Scientist: The target is caffeoyl-CoA O-methyltransferase, a flowering-plant enzyme involved in making lignin. The site spans exposed strands, neighbouring loops and a hydrophobic helix.

The target sequence is: MQTRHWNLVYSLATLFLQLLLQYLMTITAIDPDKEAYEFGLPYIQRAGVDHKINFCHSDALTVLNDLIANGKEEGSFDFAFVDANKDAYIKYHELLLKLVKVGGIIAYDNTLWFGTVVEAEENVEEFAKKGRKHLLQLNSFLAADDRIELALVSIGDGLTLCRRLY

The starting minibinder is: MIQLVKSKFSGEQLLEIFGSDIELVGLSAEEQAKLAAAEAKQPGAYERQVRRFLRRLKRVYPDVDEEELFRQAV

A model of the two together, with the target as the first chain:
Amino acid sequence: MQTRHWNLVYSLATLFLQLLLQYLMTITAIDPDKEAYEFGLPYIQRAGVDHKINFCHSDALTVLNDLIANGKEEGSFDFAFVDANKDAYIKYHELLLKLVKVGGIIAYDNTLWFGTVVEAEENVEEFAKKGRKHLLQLNSFLAADDRIELALVSIGDGLTLCRRLY
Amino acid sequence: MIQLVKSKFSGEQLLEIFGSDIELVGLSAEEQAKLAAAEAKQPGAYERQVRRFLRRLKRVYPDVDEEELFRQAV
Repeated sequence: MQTRHWNLVYSLATLFLQLLLQYLMTITAIDPDKEAYEFGLPYIQRAGVDHKINFCHSDALTVLNDLIANGKEEGSFDFAFVDANKDAYIKYHELLLKLVKVGGIIAYDNTLWFGTVVEAEENVEEFAKKGRKHLLQLNSFLAADDRIELALVSIGDGLTLCRRLY
Repeated sequence: MIQLVKSKFSGEQLLEIFGSDIELVGLSAEEQAKLAAAEAKQPGAYERQVRRFLRRLKRVYPDVDEEELFRQAV
């Protein structure tokens, strides 16, 4: 399977995570819209790693809260990758800090938002303004969060890595 | 989509694998964001990011089949 088509459908960070799937133990994937998962499934099957993914066709806040409420999954994950509705990222952050172990990573995708987060608002095209607002709020929140150590890396449209400190 | 992962790699190893080749010591978050945005716009960014990822992965996991993964990505 030629991976150039991954680039047209998935973010680069998602491609990297899929490459790492060959060395990962399990992934619990959560999306209320199964379209992206179903698009990628044939590629995942051809790579022979589909058995490593447990797909939850459900609302993310519902699934994350359920994992916490059972108490058995707190601190049980090594890595969380977030590519979802930007307005809920801070809510996801609070839940993921319970689920991801100390020393683990929470990664937020698209945090440069077409470069708009470093431009003056008057220079930002209208289509990007709403997402930009949410990501600026997230970026400010993460910069002030003493529970994490963050690094912004130039992967695709920006990937912010948060290592949980406590 | 949110993906929760249980992995062989530690958080430190994942930071190494996904990290930047450029050390940004002494730069504010805003300055780091400006440099990252400029780098992403340069020609050939996709293939450079794939090569950086694979090079870093091989440092953490030397048995990786780098050429096979490059073929899958490119």

How do they fit together?

Colleague: The binder's opening strand pairs with target T26–I30 on one side and D78–D83 on the other, while its helices cover target F16, L20 and the area around S154. Every structure and outcome here comes from computed predictions, not measurements. Each trial is compared with the parent sequence, the best design so far.

Scientist: Take L57H+L69I. Binder L57, in the fourth helix, rests on target L20; L69, in the fifth, grazes target L19, Q22 and Y23.

Colleague: The modelled interface deteriorates sharply, and the binder has no reliable placement. Polar histidine may suit that greasy patch poorly, though isoleucine could share the blame.

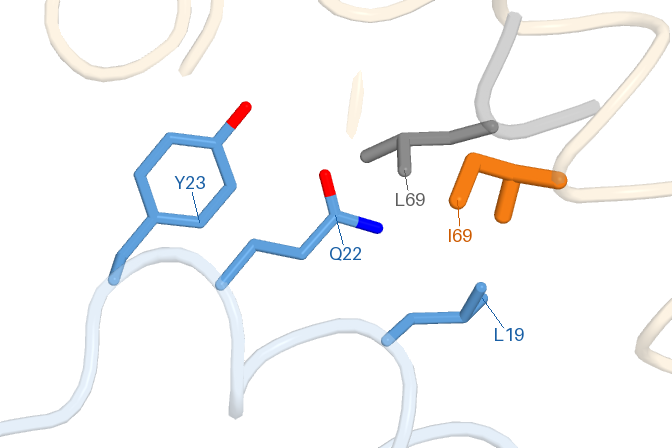
L69I near target L19, Q22 and Y23, overlaid on the parent's pose, with the old side chain gray, the new orange and target residues blue. Only one of the repeated predictions is pictured each time, with dashes for its possible hydrogen bonds; only those that persist from model to model count as bonds in the text.

Scientist: What about R52I+R71G? Binder R52 hydrogen-bonds to target S154's backbone, and R71 just reaches target T3.

Colleague: That is expected to hurt. The pose shifts, and neither replacement keeps a stable contact. Isoleucine cannot supply arginine's hydrogen bond, and glycine may loosen its helix.

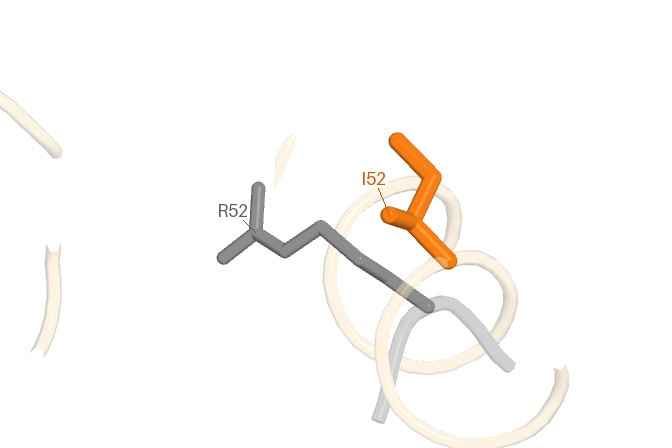
R52I, with the old binder overlaid on the new pose and no target residue close enough to draw.

Scientist: And Q3E+K6Y, in the strand? Binder Q3 lies against target I27, A29 and F81. K6 pairs with target M25 and T26, touches S76 and F77, and salt-bridges E73.

Colleague: The modelled interface improves, so this becomes the parent sequence. Binder E3 adds target L17 to its contacts. Y6 loses the M25 pairing but still engages E73, now by hydrogen bond. Tyrosine's preference for strands may contribute, but the mutations' effects cannot be separated.

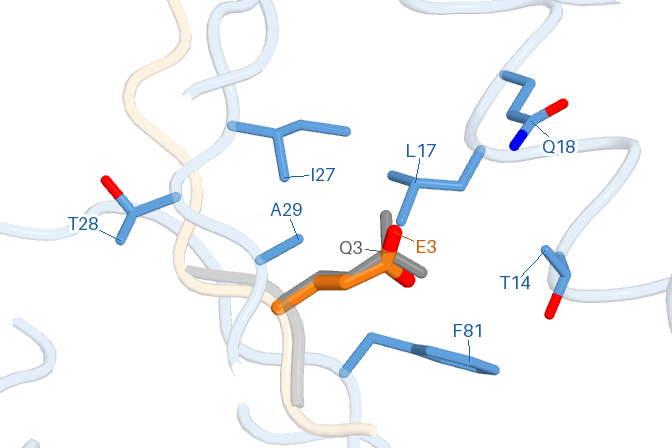
Q3E among target L17, I27, A29 and F81.

Scientist: Next is S20F+Y61N, both in loops. Binder S20 touches target V153, and Y61 leans on target Y23.

Colleague: The pair is predicted to improve binding and is carried forward. Binder F20 spreads across target E149, L150, A151 and L161, while N61 hardly reaches Y23. The ring plausibly covers surface that serine leaves exposed, though neither mutation appears alone.

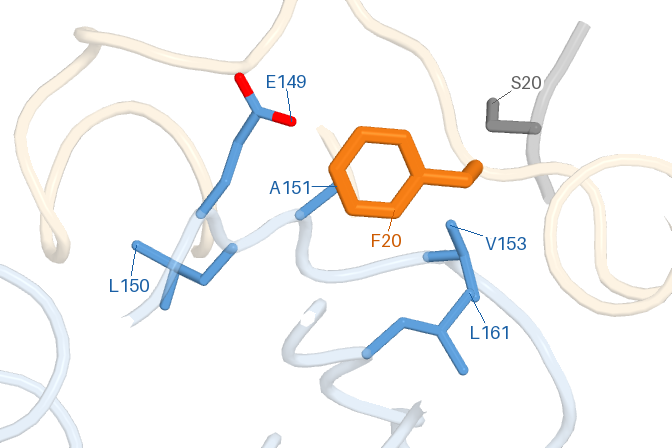
S20F near target E149, L150, A151, V153 and L161, with the old binder overlaid on the new pose.

Scientist: How does V5A+L15I fare? Binder V5 sits against target L24, I27 and F79; L15, in the first helix, meets target I105 and R163.

Colleague: It is expected to hurt badly. Binder A5 keeps its backbone pairing but loses the side-chain packing, whereas I15 retains its partners and adds target L161. That suggests the strand needs valine's hydrophobic bulk.

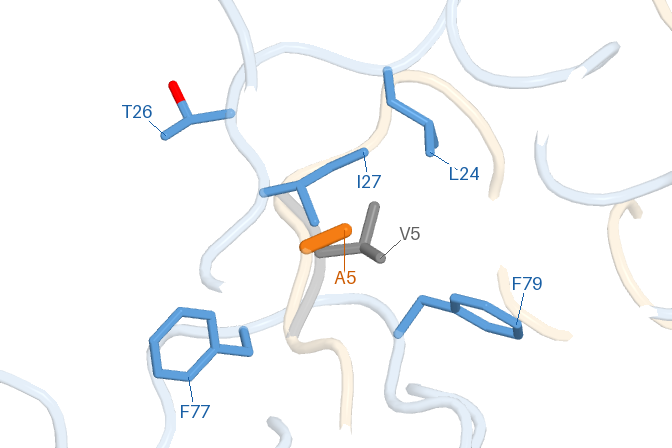
V5A beside target L24, I27 and F79.

Scientist: Consider S7E+L14K. Binder S7, just past the strand, touches and hydrogen-bonds to target D78; L14 rests on target F79.

Colleague: Predicted binding is severely impaired, with no dependable pose. Glutamate may repel target D78, and lysine would bring a charge against an aromatic ring.

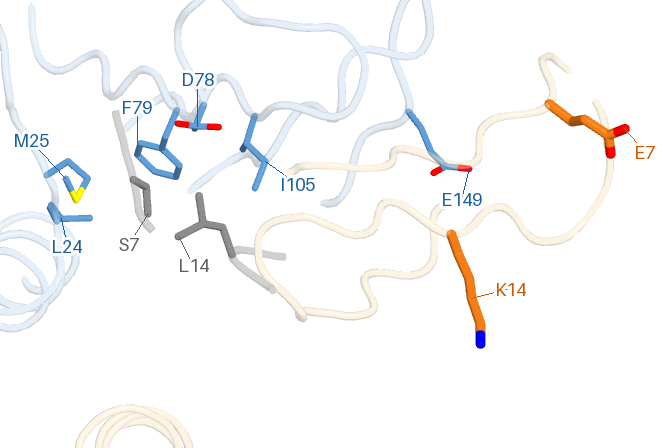
S7E+L14K near target D78 and F79, overlaid on the parent's pose.

Scientist: What of F18W+F53M? Binder F18 nestles among target F16, L20, F79, L159 and L161; F53 covers target F16, L19 and L20.

Colleague: The modelled interface deteriorates greatly, and the binder's position becomes uncertain. Both mutations reshape the same hydrophobic cluster, so the larger ring, the flexible methionine or their combination could be responsible.

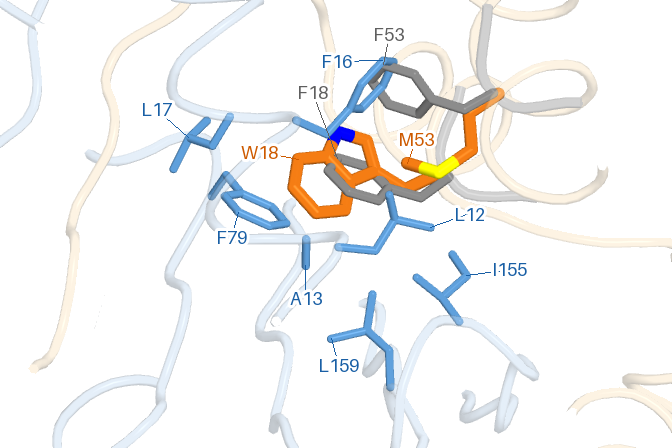
F18W+F53M around target F16, L17, F79 and L159.

Scientist: Then G19L+A36V? Binder G19, in a loop, brushes target V153. A36, in the third helix, touches target L112 and S154, with a backbone hydrogen bond to the serine.

Colleague: These are expected to hurt considerably; no convincing pose emerges. The loop may need glycine's flexibility, or branched valine may crowd a snug contact.

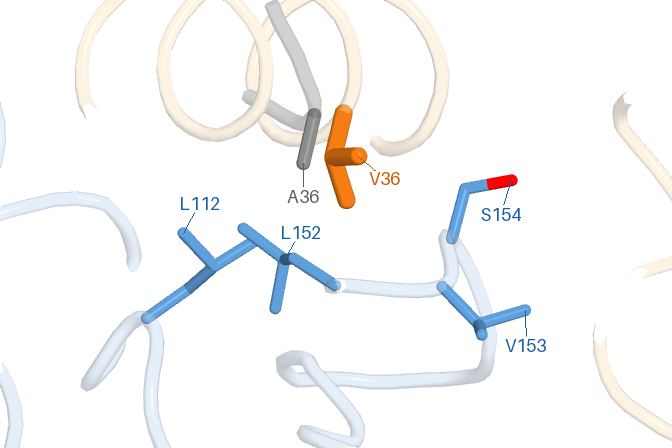
A36V beside target L112, L152, V153 and S154.

Scientist: Take V50F+V64P. Binder V50 contacts target F16 from the fourth helix, and V64 contacts target Y23 from a loop.

Colleague: The pair is predicted to impair binding heavily, leaving the placement unresolved. Phenylalanine may be too large there, and proline may constrain the loop.

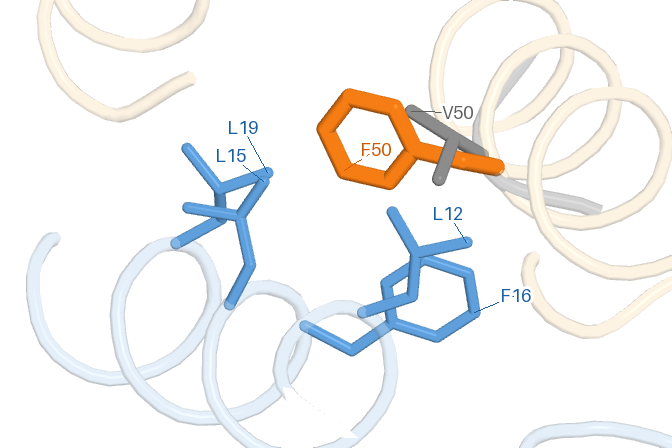
V50F facing target L12, L15, F16 and L19.

Scientist: And L24Y+Y46I? Binder L24 lies on target A151; Y46 touches target L12 and N7, hydrogen-bonding to the latter.

Colleague: The modelled interface deteriorates markedly. Binder Y24 only skims target L152–S154, and I46 touches target T3 instead. Both original contacts disappear, perhaps because tyrosine fits poorly at 24 and isoleucine lacks the reach and hydroxyl at 46.

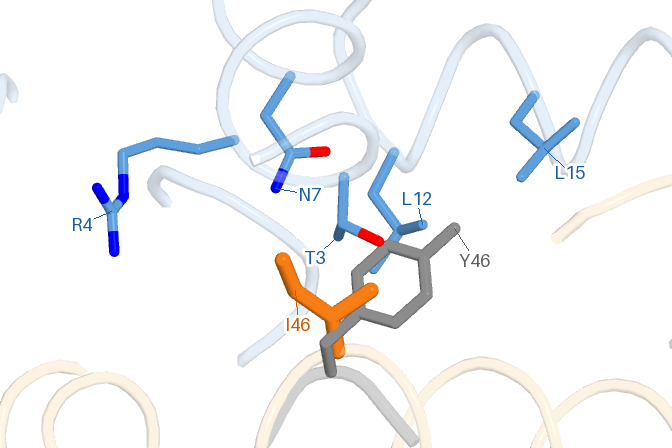
Y46I near target T3, N7 and L12.

Scientist: What happens with F20M+E47M? Binder F20 covers target E149–A151 and L161, while E47 has no stable partner.

Colleague: It is expected to hurt. Binder M20 touches only target V153, as serine does, and M47 finds no lasting contact. This supports the inference that a broad ring suits position 20.

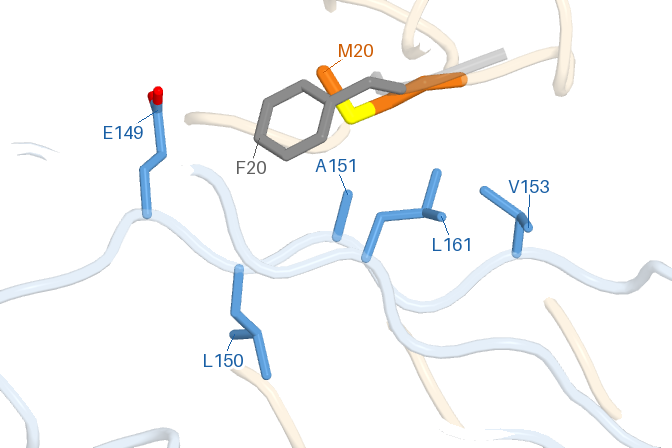
F20M beside target E149, L150, A151, V153 and L161.

Scientist: Now F18W+A29Y. Binder F18 occupies the hydrophobic pocket by target F16 and F79; A29, in the third helix, touches target N139.

Colleague: This is predicted to improve binding and becomes the parent sequence. Binder W18 keeps phenylalanine's contacts and adds target A13 and L17. Y29 lies against target L150 and L152 and hydrogen-bonds to N139 and T160. Either could drive the gain. Since tryptophan fits here, the earlier setback probably involves F53M, alone or in combination.

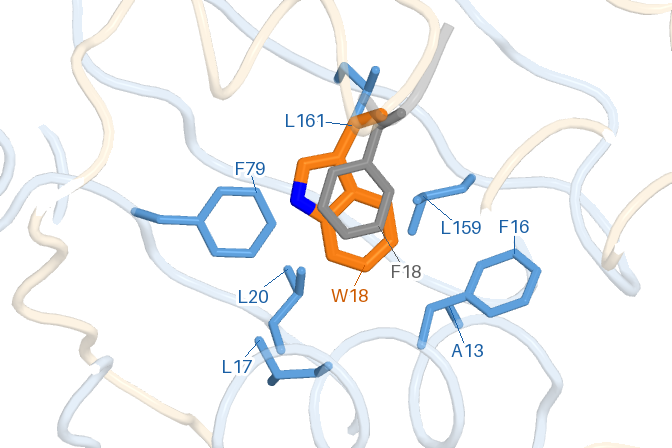
F18W among target A13, F16, L17, L20, F79, L159 and L161.

Scientist: How about L4V+Y6W? Binder L4 and Y6 pair with target T28 and T26 respectively, and both touch F77. Y6 also hydrogen-bonds to target E73 and S76.

Colleague: The modelled interface deteriorates. Both replacements merely graze the target and lose their backbone pairing. Tryptophan lacks tyrosine's hydroxyl, and its bulk may unseat the strand.

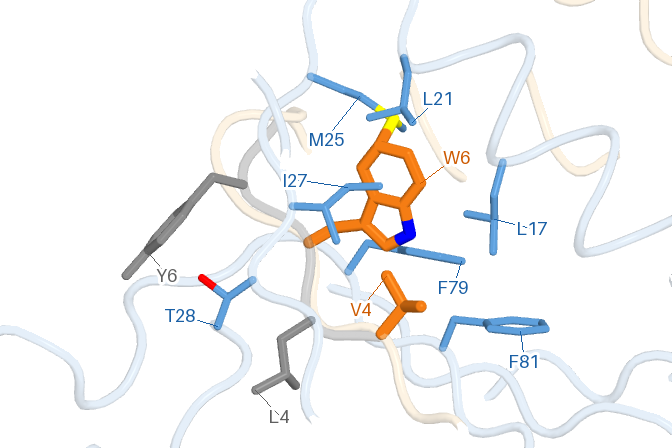
L4V+Y6W near target M25, I27, T28 and F79, with the old binder overlaid on the new pose.

Scientist: Next, M1Q+Q32Y. Binder M1 touches target A29, D31 and Y37, with backbone bonds to D31 and D83. Q32 hydrogen-bonds to target L152's backbone.

Colleague: Predicted binding is strongly impaired. Binder Q1 loses target A29, Y37 and the D31 hydrogen bond. Y32 preserves the L152 bond and adds packing, so losing methionine's nonpolar contacts is a plausible cause, though not an isolated one.

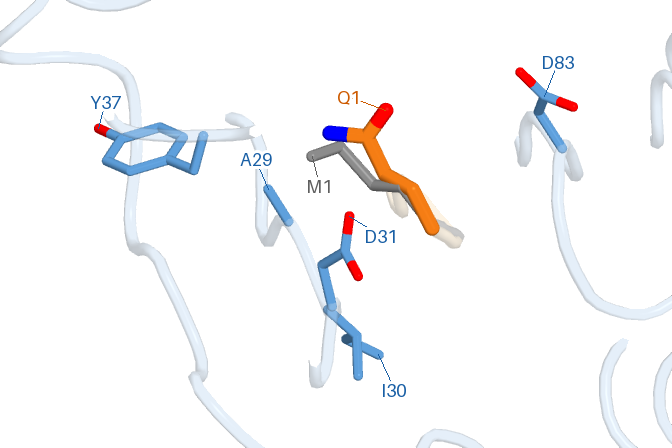
M1Q near target A29, D31, Y37 and D83.

Scientist: And L4V+Q32V? Binder L4 pairs with target T28 and touches F77; Q32 bonds to target L152.

Colleague: That is expected to hurt substantially. Binder V4 stays paired this time, while V32 touches target L152 without a hydrogen bond. That loss may matter, but the variant with Y32 keeps the bond and still suffers, and L4V remains a suspect.

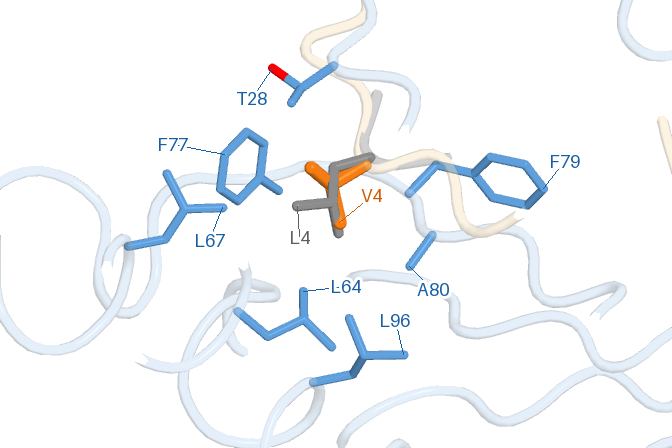
L4V near target T28, L64, F77 and A80.

Scientist: Consider K8F+Q49H. Binder K8, in a loop, brushes target L24. Q49 touches target L12 and S154 and bonds to the serine's backbone.

Colleague: The modelled interface deteriorates. Binder F8 settles against target L24 and M25, and H49 adds target I155 and further bonding to S154. However, binder A36 loses its bond to that serine and A37 leaves target L112, so the gains may disturb the neighbouring fit.

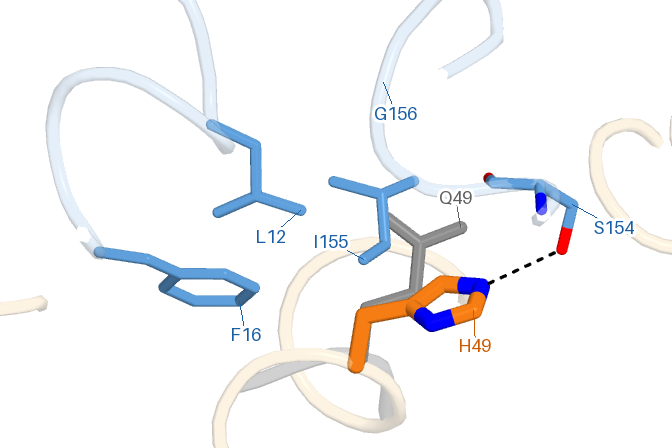
Q49H beside target L12, S154 and I155.

Scientist: What about S7F+V64Y? Binder S7 bonds through its backbone to target D78, and V64 rests on target Y23.

Colleague: They are predicted to impair binding. Binder F7 keeps that bond and reaches target L20, L24 and F79; Y64 keeps Y23 and bonds to target L19's backbone. Binder W18 loses target A13, and binder L14 loses D78, but the contacts offer no clear explanation.

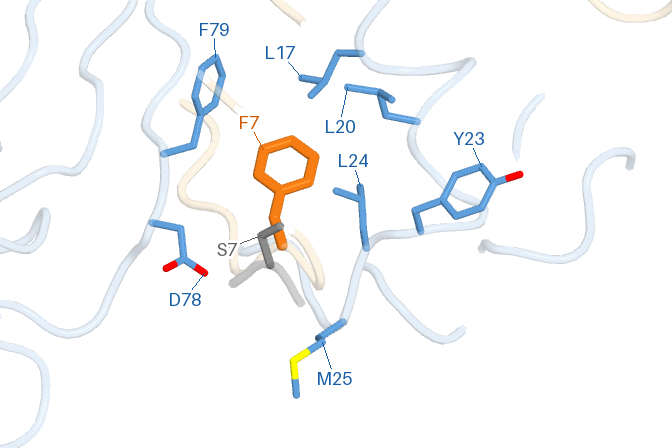
S7F near target L20, L24, D78 and F79.

Scientist: And L4F+R71L? Binder L4 touches target F77 while pairing with T28, and R71 grazes target T3.

Colleague: The combination is expected to hurt. Binder F4 stays paired and extends to target I30, L64, A80, L96 and L99, while L71 has no stable contact. Binder Y6 loses its bond to target S76, hinting that the ring nudges the strand, though R71L may contribute.

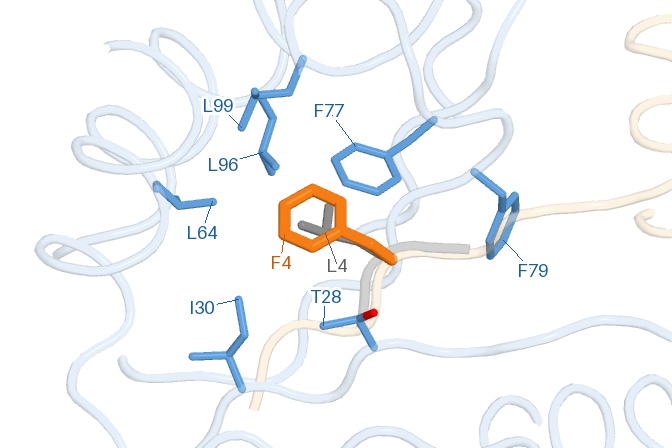
L4F among target I30, L64, F77, L96 and L99.

Scientist: Which design comes out best overall?

Colleague: The one carrying Q3E+K6Y+F18W+S20F+A29Y+Y61N. Its modelled interface improves greatly over the start, and the pose is predicted with confidence.

Its sequence is: MIELVYSKFSGEQLLEIWGFDIELVGLSYEEQAKLAAAEAKQPGAYERQVRRFLRRLKRVNPDVDEEELFRQAV

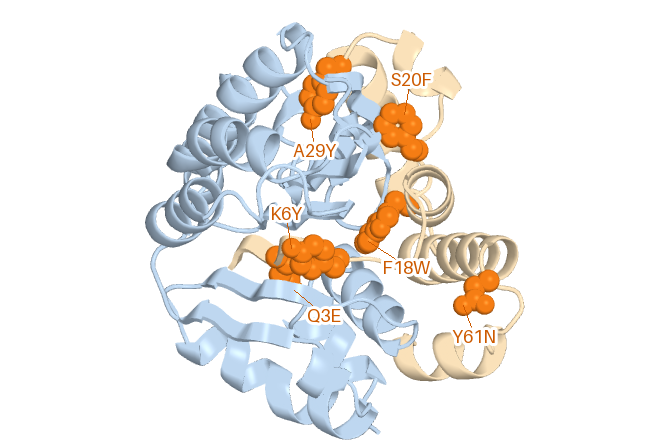
The final complex, with the target pale blue, the binder pale orange and side chains that differ from the start as orange spheres.

Scientist: So what does this target want from a binder?

Colleague: The predictions favor an opening strand paired on both sides, with nonpolar M1, I2, L4 and V5, glutamate at 3, and Y6 bonding to target E73 and S76. They favor binder aromatics on the hydrophobic surfaces: W18 and F53 around target F16 and L20, F20 across target E149–A151, and Y29 and Y46, whose hydroxyls can reach target N139 and N7. Binder Q32, a small A36 and Q49 hold target L152 and S154, while V50 and L57 complete the cover over the target helix.

They disfavor shrinking binder V5, resizing L4, placing polar or charged side chains on greasy patches, and adding bulk at tight positions such as 36 and 50. Because the mutations come in pairs, these preferences are inferences. Extra contacts alone are a poor guide: several variants gain them and are still predicted to bind less well.